# Building a Two-Helix Binder Against a Mobile Element Protein: A Review by Mutation

The most distinctive feature of this site is a proline at the end of a target strand, with a glycine just before it and a short polar loop just after. Around it lie small strand residues, a few aromatic rings and a helix rich in lysine. The target is a mobile element protein from Enterobacterales, and the sequence used may be only one of its domains.

Target: MALNDSKIRAAKPLAKSYKLTDSQGLYLTVSASGAKLWYFRYRLGGKENRLAFGPYPQTTLSEAREKRDAARNKRPAFGDRRQSSTSVSP

Starting binder: SSEEEEKEKLKIQMIDIMKDMIENMKEFADSIDKNPELTKEDIKEYLKTQRSAWKKHYEQFKKEFGSSEEVEKLNKELEEVVKEIEKKAEKR

The two are predicted to dock like this:
Amino acid sequence: MALNDSKIRAAKPLAKSYKLTDSQGLYLTVSASGAKLWYFRYRLGGKENRLAFGPYPQTTLSEAREKRDAARNKRPAFGDRRQSSTSVSP
Amino acid sequence: SSEEEEKEKLKIQMIDIMKDMIENMKEFADSIDKNPELTKEDIKEYLKTQRSAWKKHYEQFKKEFGSSEEVEKLNKELEEVVKEIEKKAEKR
């Protein structure tokens, strides 16, 4: 299930950092100190990487999703439909 | 061929994402002042993550496309943003 603000606000720090997953590569980390930081996981030229979008709530859920969508437009998968076609071509 | 077009698109996309990384880091630097709950360790962990992601991206670019004046300029910009964030981390 995608995140909502209630879920994010209810997340409390644990001894180890952990992740709350939204969708399409977007996730929020909750550090042991309680800091909540947005990340976007993507694949570029066959390698996985991630972008950091900043802390919640300074970067809102809506803003994080906007940044995800903008970043996806710059990924090879978005711009290289032919690579996606090669691996999952109809 | 479509492979040559695909490679050129990858090059442009990699540069655009590098610019995004720098802009996101500039925004993070500004958010530190607005987020006193961020600890020195949180900021250092953020930097470690961003440096690792940048290094992976930069090395991939050099392997695929060689040296680029634009990417060298972006690398300098990244170092400047990192220094700004480190300075703010030291104030914690």

All the structures here are computer predictions, and every outcome is a score computed at their binding interface; nothing has been measured.

The proline is P55. In the starting design, F28, S31 and N35 of the binder rest against it. Farther along the binder's first helix, D20 and E27 form salt bridges with the target's K74 and K67. The second helix lies along the strands, where Y46 meets A52 and T49 meets Y39 and R50. Each step below changes the reference, meaning the best design so far.

## Step 1: E37L

Swap in E37L and the binder is predicted to end up a stronger binder. Position 37 is in the loop between the helices, where the glutamate has no lasting contact with the target. The leucine lies against the target's G34 and A35, and its backbone hydrogen-bonds to S33. A nonpolar side chain probably suits this small, uncharged patch better than an acid. E37L joins the reference.

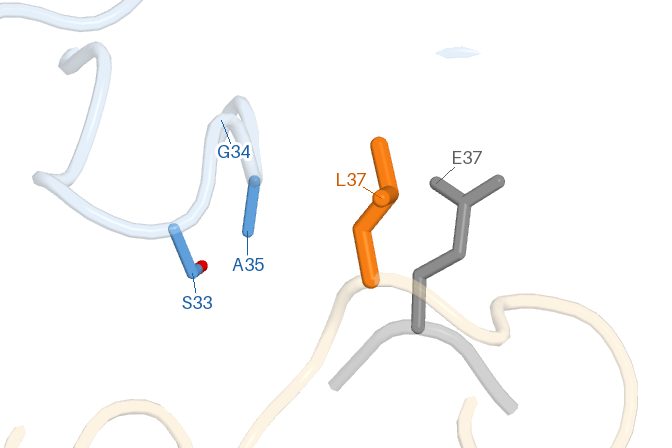
Close-up of E37L with the old side chain in gray, the new one in orange and the target's S33, G34 and A35 in blue. Only one of the repeated predictions is pictured each time, with dashes for its possible hydrogen bonds; some don't hold up in repeat predictions, and the text doesn't count them.

## Step 2: F28Y

F28Y, binder against the target: a predicted regression from the reference. F28 sits on helix 1 against the target's P55, and the tyrosine keeps that contact. The one recorded loss is elsewhere, between the binder's Q13 and the target's K74. The added polar hydroxyl may be unwelcome beside the proline, but the contacts alone do not settle it. F28 stays.

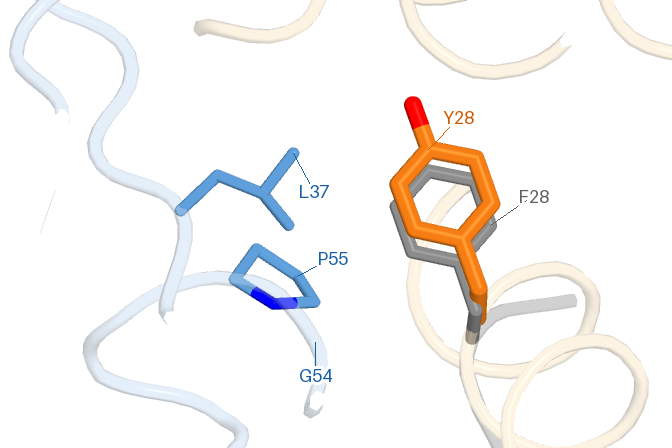
Close-up of F28Y with the target's L37, G54 and P55.

## Step 3: L38E

Predicted affinity after L38E stands far below that of the reference. The binder's L38, in the loop, nestles against the target's L37 and P55. The glutamate keeps only faint contact there and with A35. Nearby, K34 loses Q58, and N35 loses its hydrogen bond to the backbone of Y56. A likely reason is that a charged side chain is a poor match for nonpolar neighbors. L38 stays.

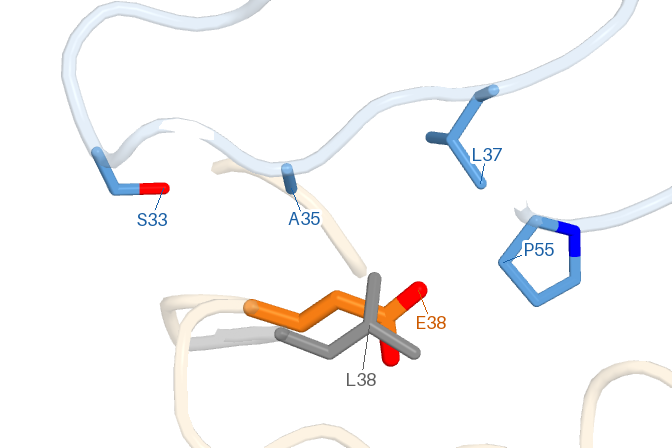
Close-up of L38E with the target's S33, A35, L37 and P55.

## Step 4: L37D

Swap in L37D and the binder is predicted to end up a weaker binder. The binder's L37 covers the target's G34 and A35, and its backbone bonds to S33; the aspartate holds none of these. D42 and Q60 on helix 2 pick up contacts with A35, L44 and K47, evidently without making up the difference. As with the original glutamate, an acid seems ill suited to this patch. L37 stays.

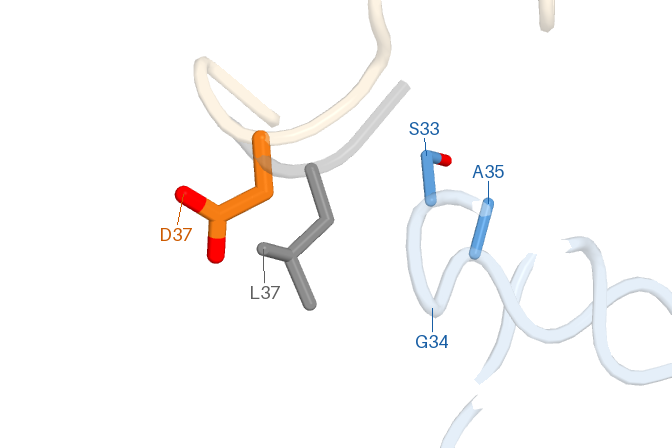
Close-up of L37D with the target's S33, G34 and A35.

## Step 5: M21V and L37V

With M21V and L37V together, the binder is predicted to be level with the reference. On helix 1, V21 still meets the target's L51, as M21 does. In the loop, V37 still covers G34 and A35 but gives up the backbone hydrogen bond to S33. Both valines remain nonpolar, which may be why the pair is tolerated, though neither was tried alone here. The reference is unchanged.

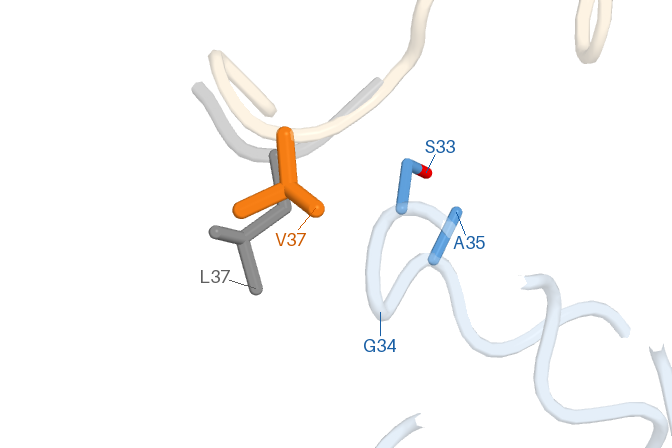
Close-up of L37V with the target's S33, G34 and A35.

## Step 6: N24F

Predicted affinity after N24F stands level with that of the reference. N24, on helix 1, hydrogen-bonds to the target's K67 and lies against it. The phenylalanine loses the hydrogen bond, keeps the contact with K67 and adds one with F53. The new aromatic contact may offset the lost polar one. With no gain predicted, N24 stays.

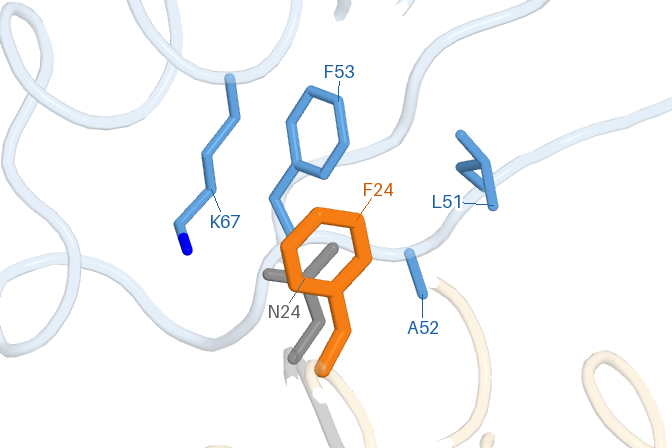
Close-up of N24F with the target's L51, A52, F53 and K67.

## Step 7: S31A and Y46F

Swap in S31A and Y46F together and the binder is predicted to bind just like the reference. Residue 31, late in helix 1, touches the target's P55 and Q58 both before and after. Residue 46, on helix 2, stays against A52. Each mutation removes a hydroxyl, and neither hydroxyl has a recorded hydrogen bond to the target, which fits the flat result. The reference is unchanged.

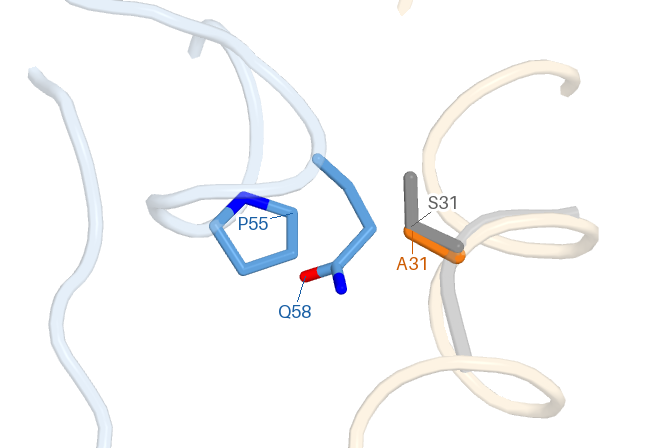
Close-up of S31A with the target's P55 and Q58.

## Step 8: N35H

N35H, binder against the target: a large predicted regression from the reference. In the loop after helix 1, N35 hydrogen-bonds to the target's Q58 and to the backbone of Y56. The histidine keeps both bonds and even adds contact with P55. Its neighbors suffer, though: K34 loses Q58 and L38 loses P55. The bulkier ring may crowd them, but the contacts do not fully explain so large a drop. N35 stays.

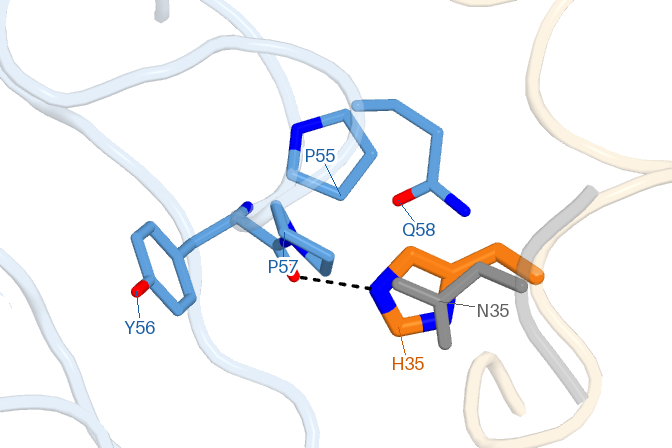
Close-up of N35H with the target's P55, Y56, P57 and Q58.

## Step 9: L37F

Predicted affinity after L37F stands level with that of the reference. The phenylalanine reproduces the leucine's interactions: contact with the target's G34 and A35, and a backbone hydrogen bond to S33. This loop position seems to accept nonpolar side chains of different sizes. L37 stays.

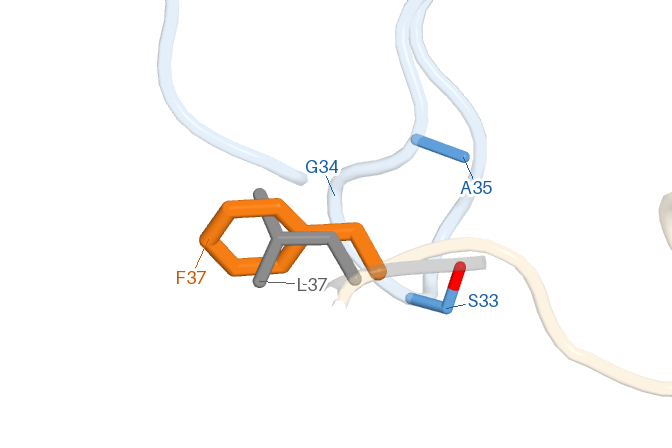
Close-up of L37F with the target's S33, G34 and A35.

## Step 10: L38M and D42G

Swap in L38M and D42G together and the binder is predicted to end up much weaker. The leucine's contacts with the target's L37 and P55 give way to a faint touch on Q58. On helix 2, D42 hydrogen-bonds to S31 and S33, while the glycine, having no side chain to offer, reaches nothing. The loop also loses the binder's L37 backbone bond to S33. The two mutations came together, so the blame cannot be divided. Both are dropped.

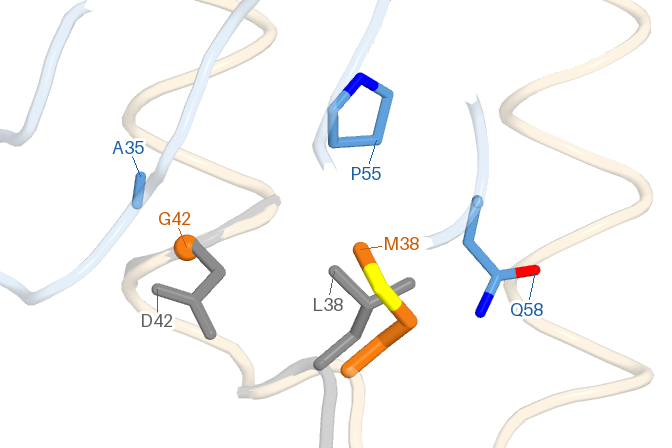
Close-up of L38M and D42G, the old binder laid onto the new pose, with the target's A35, P55 and Q58.

## Step 11: N24A

N24A, binder against the target: a large predicted regression from the reference. The asparagine's hydrogen bond and contact with the target's K67 both vanish, and the alanine makes no lasting contact of its own. Alanine is probably too short to reach the lysine, whereas the phenylalanine tried earlier still touches it. N24 stays.

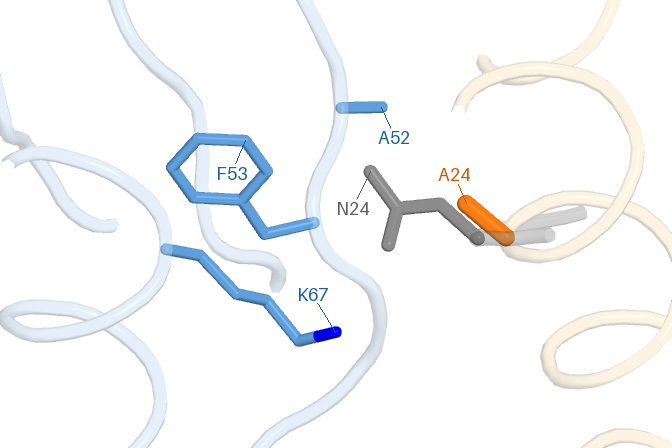
Close-up of N24A with the target's A52, F53 and K67.

## Step 12: S31F

Predicted affinity after S31F stands below that of the reference. The phenylalanine still meets the target's P55 and Q58, and helix 2 gains contacts through D42 and Q60. Against that, K34 loses Q58, N35 loses its bond to the backbone of Y56, and Q13 loses K74. The large ring may disturb a spot that suits a small side chain. S31 stays.

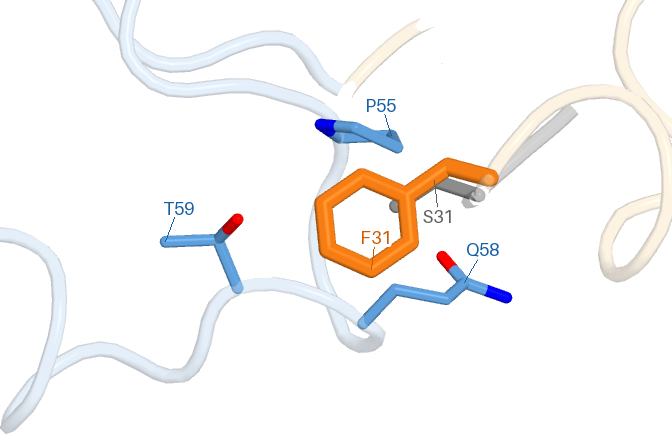
Close-up of S31F with the target's P55, Q58 and T59.

## Step 13: M14A

Swap in M14A and the binder is predicted to end up a stronger binder. M14, on helix 1, leans on the target's L44; the alanine instead meets F78. The smaller side chain may make room for a better fit beside that aromatic ring. M14A joins E37L in the reference.

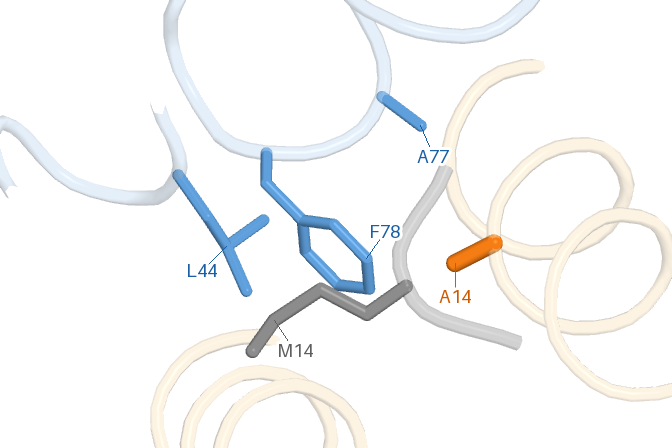
Close-up of M14A with the target's L44, A77 and F78.

## Step 14: Q13L

Q13L, binder against the target: no predicted change from the reference. Glutamine and leucine both lie against the target's K74 from helix 1. They are similar in size, and the glutamine has no recorded hydrogen bond to lose. Q13 stays.

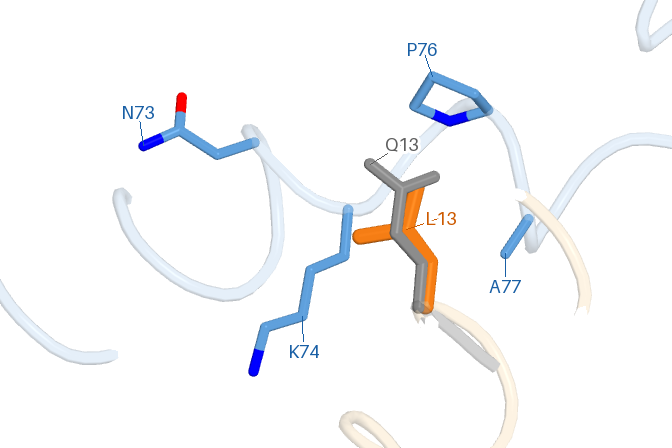
Close-up of Q13L with the target's N73, K74, P76 and A77.

## Step 15: I17A and Q50N

Predicted affinity after I17A and Q50N together stands above that of the reference. On helix 1, A17 keeps the isoleucine's contact with the target's K74 and adds F78. On helix 2, N50 keeps the glutamine's contact with A52 and its hydrogen bond to that residue's backbone. Nearby, D16 forms a salt bridge with K74, Q13 reaches A77 and M18 reaches F78. The new contacts gather around helix 1, but the pair was never split, so neither mutation earns sole credit. Both join the reference.

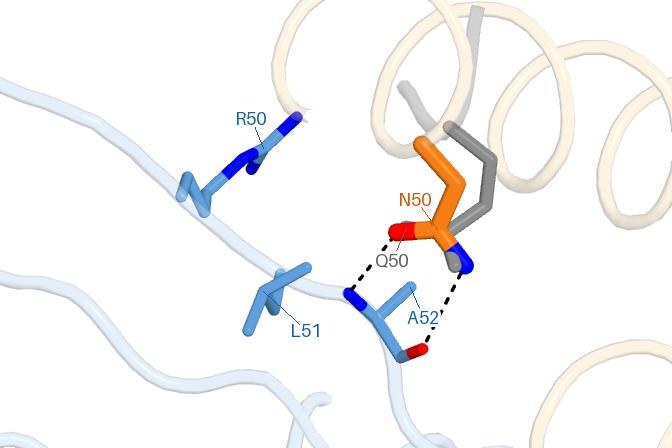
Close-up of Q50N with the target's R50, L51 and A52.

## Step 16: D42N

Swap in D42N and the binder is predicted to bind just like the reference. At the start of helix 2, both side chains rest against the target's L37. K56 loses its hydrogen bond to the backbone of E48, with no visible penalty. Since D42 has no salt bridge here, its charge seems dispensable. D42 stays.

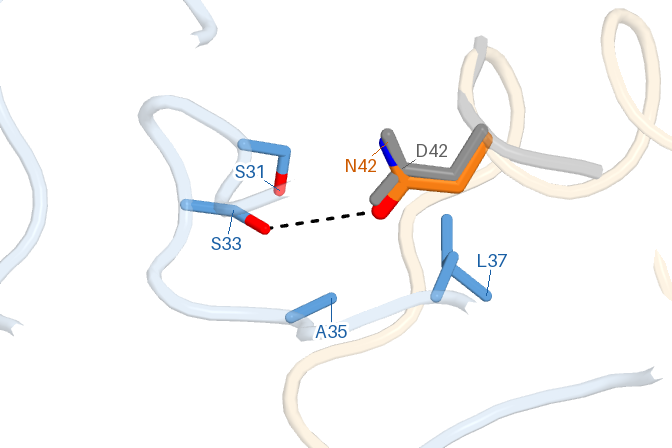
Close-up of D42N with the target's S31, S33, A35 and L37.

## Step 17: Q13L

Q13L, now on the updated reference: again no predicted change. The leucine matches the glutamine's contacts with the target's K74 and A77. The chemistry reads as before: similar size, and no hydrogen bond given up. Q13 stays.

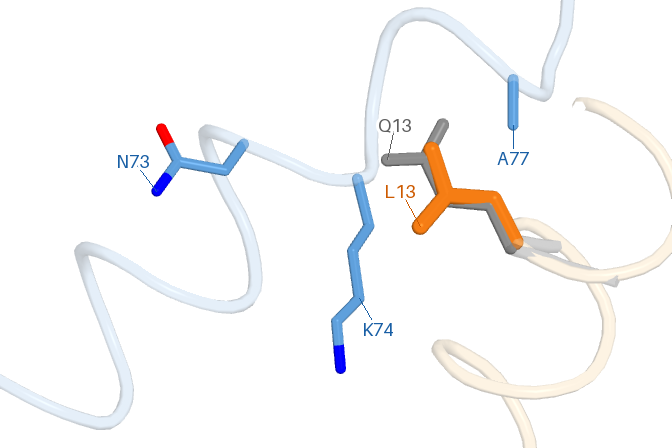
Close-up of Q13L with the target's N73, K74 and A77.

## Step 18: A14L and N24F

Predicted affinity after A14L and N24F together stands far below that of the reference. L14 trades the target's F78 for L44, while F24 touches L51, F53 and K67. Along helix 1, L10 loses A77, Q13 loses K74, and D16 loses its salt bridge with K74. N24F was neutral alone on an earlier reference, so the bulkier residue 14 is a suspect, but this pair does not isolate it. Both are dropped.

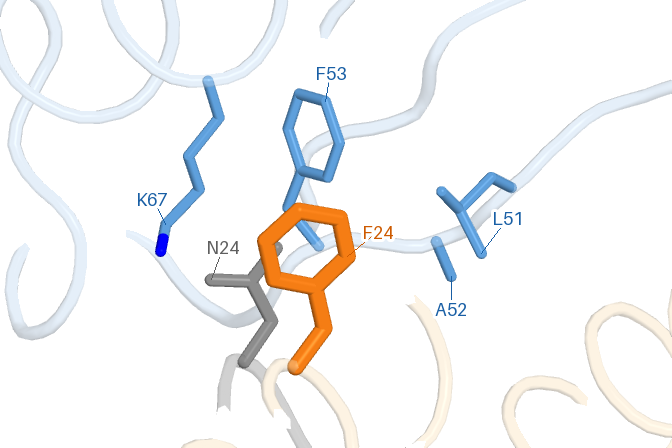
Close-up of N24F with the target's L51, A52, F53 and K67.

## The final design

The overall best is the reference from step 15, carrying E37L, M14A, I17A and Q50N. It is predicted to be far better than the starting design, with a confidently modelled interface.

Final binder: SSEEEEKEKLKIQAIDAMKDMIENMKEFADSIDKNPLLTKEDIKEYLKTNRSAWKKHYEQFKKEFGSSEEVEKLNKELEEVVKEIEKKAEKR

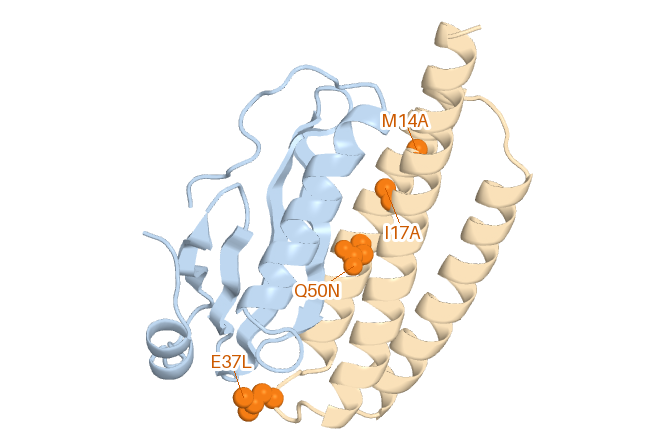
The whole final complex, target in pale blue and binder in pale orange, with the side chains that differ from the start as orange spheres.

## What this target wants from a binder

The predictions favor a nonpolar loop over the target's small strand residues and P55. Binder position 37 wants leucine or a similar nonpolar residue, and the acids tried there do worse. Position 38 is best left as leucine: glutamate is costly, and methionine failed only in company with D42G. Keep N35 and F28, since even the modest changes tried there hurt.

Along helix 1, the side facing F78 and K74 favors small residues. Alanine at 14 is supported on its own; alanine at 17 is supported only together with Q50N. Position 24 needs a side chain that reaches K67, so avoid alanine. Asparagine is the safer choice, because phenylalanine is level alone but fails alongside A14L. Position 31 should stay small.

Some positions are forgiving. Position 13 takes glutamine or leucine, and 42 takes aspartate or asparagine. M21V and Y46F are tolerated within their pairs. The final model also places acids D16 and D20 near K74, E27 near K67, E45 near R50 and E64 near R81. Those salt bridges suit a basic target surface and are worth keeping, though no step tests them directly.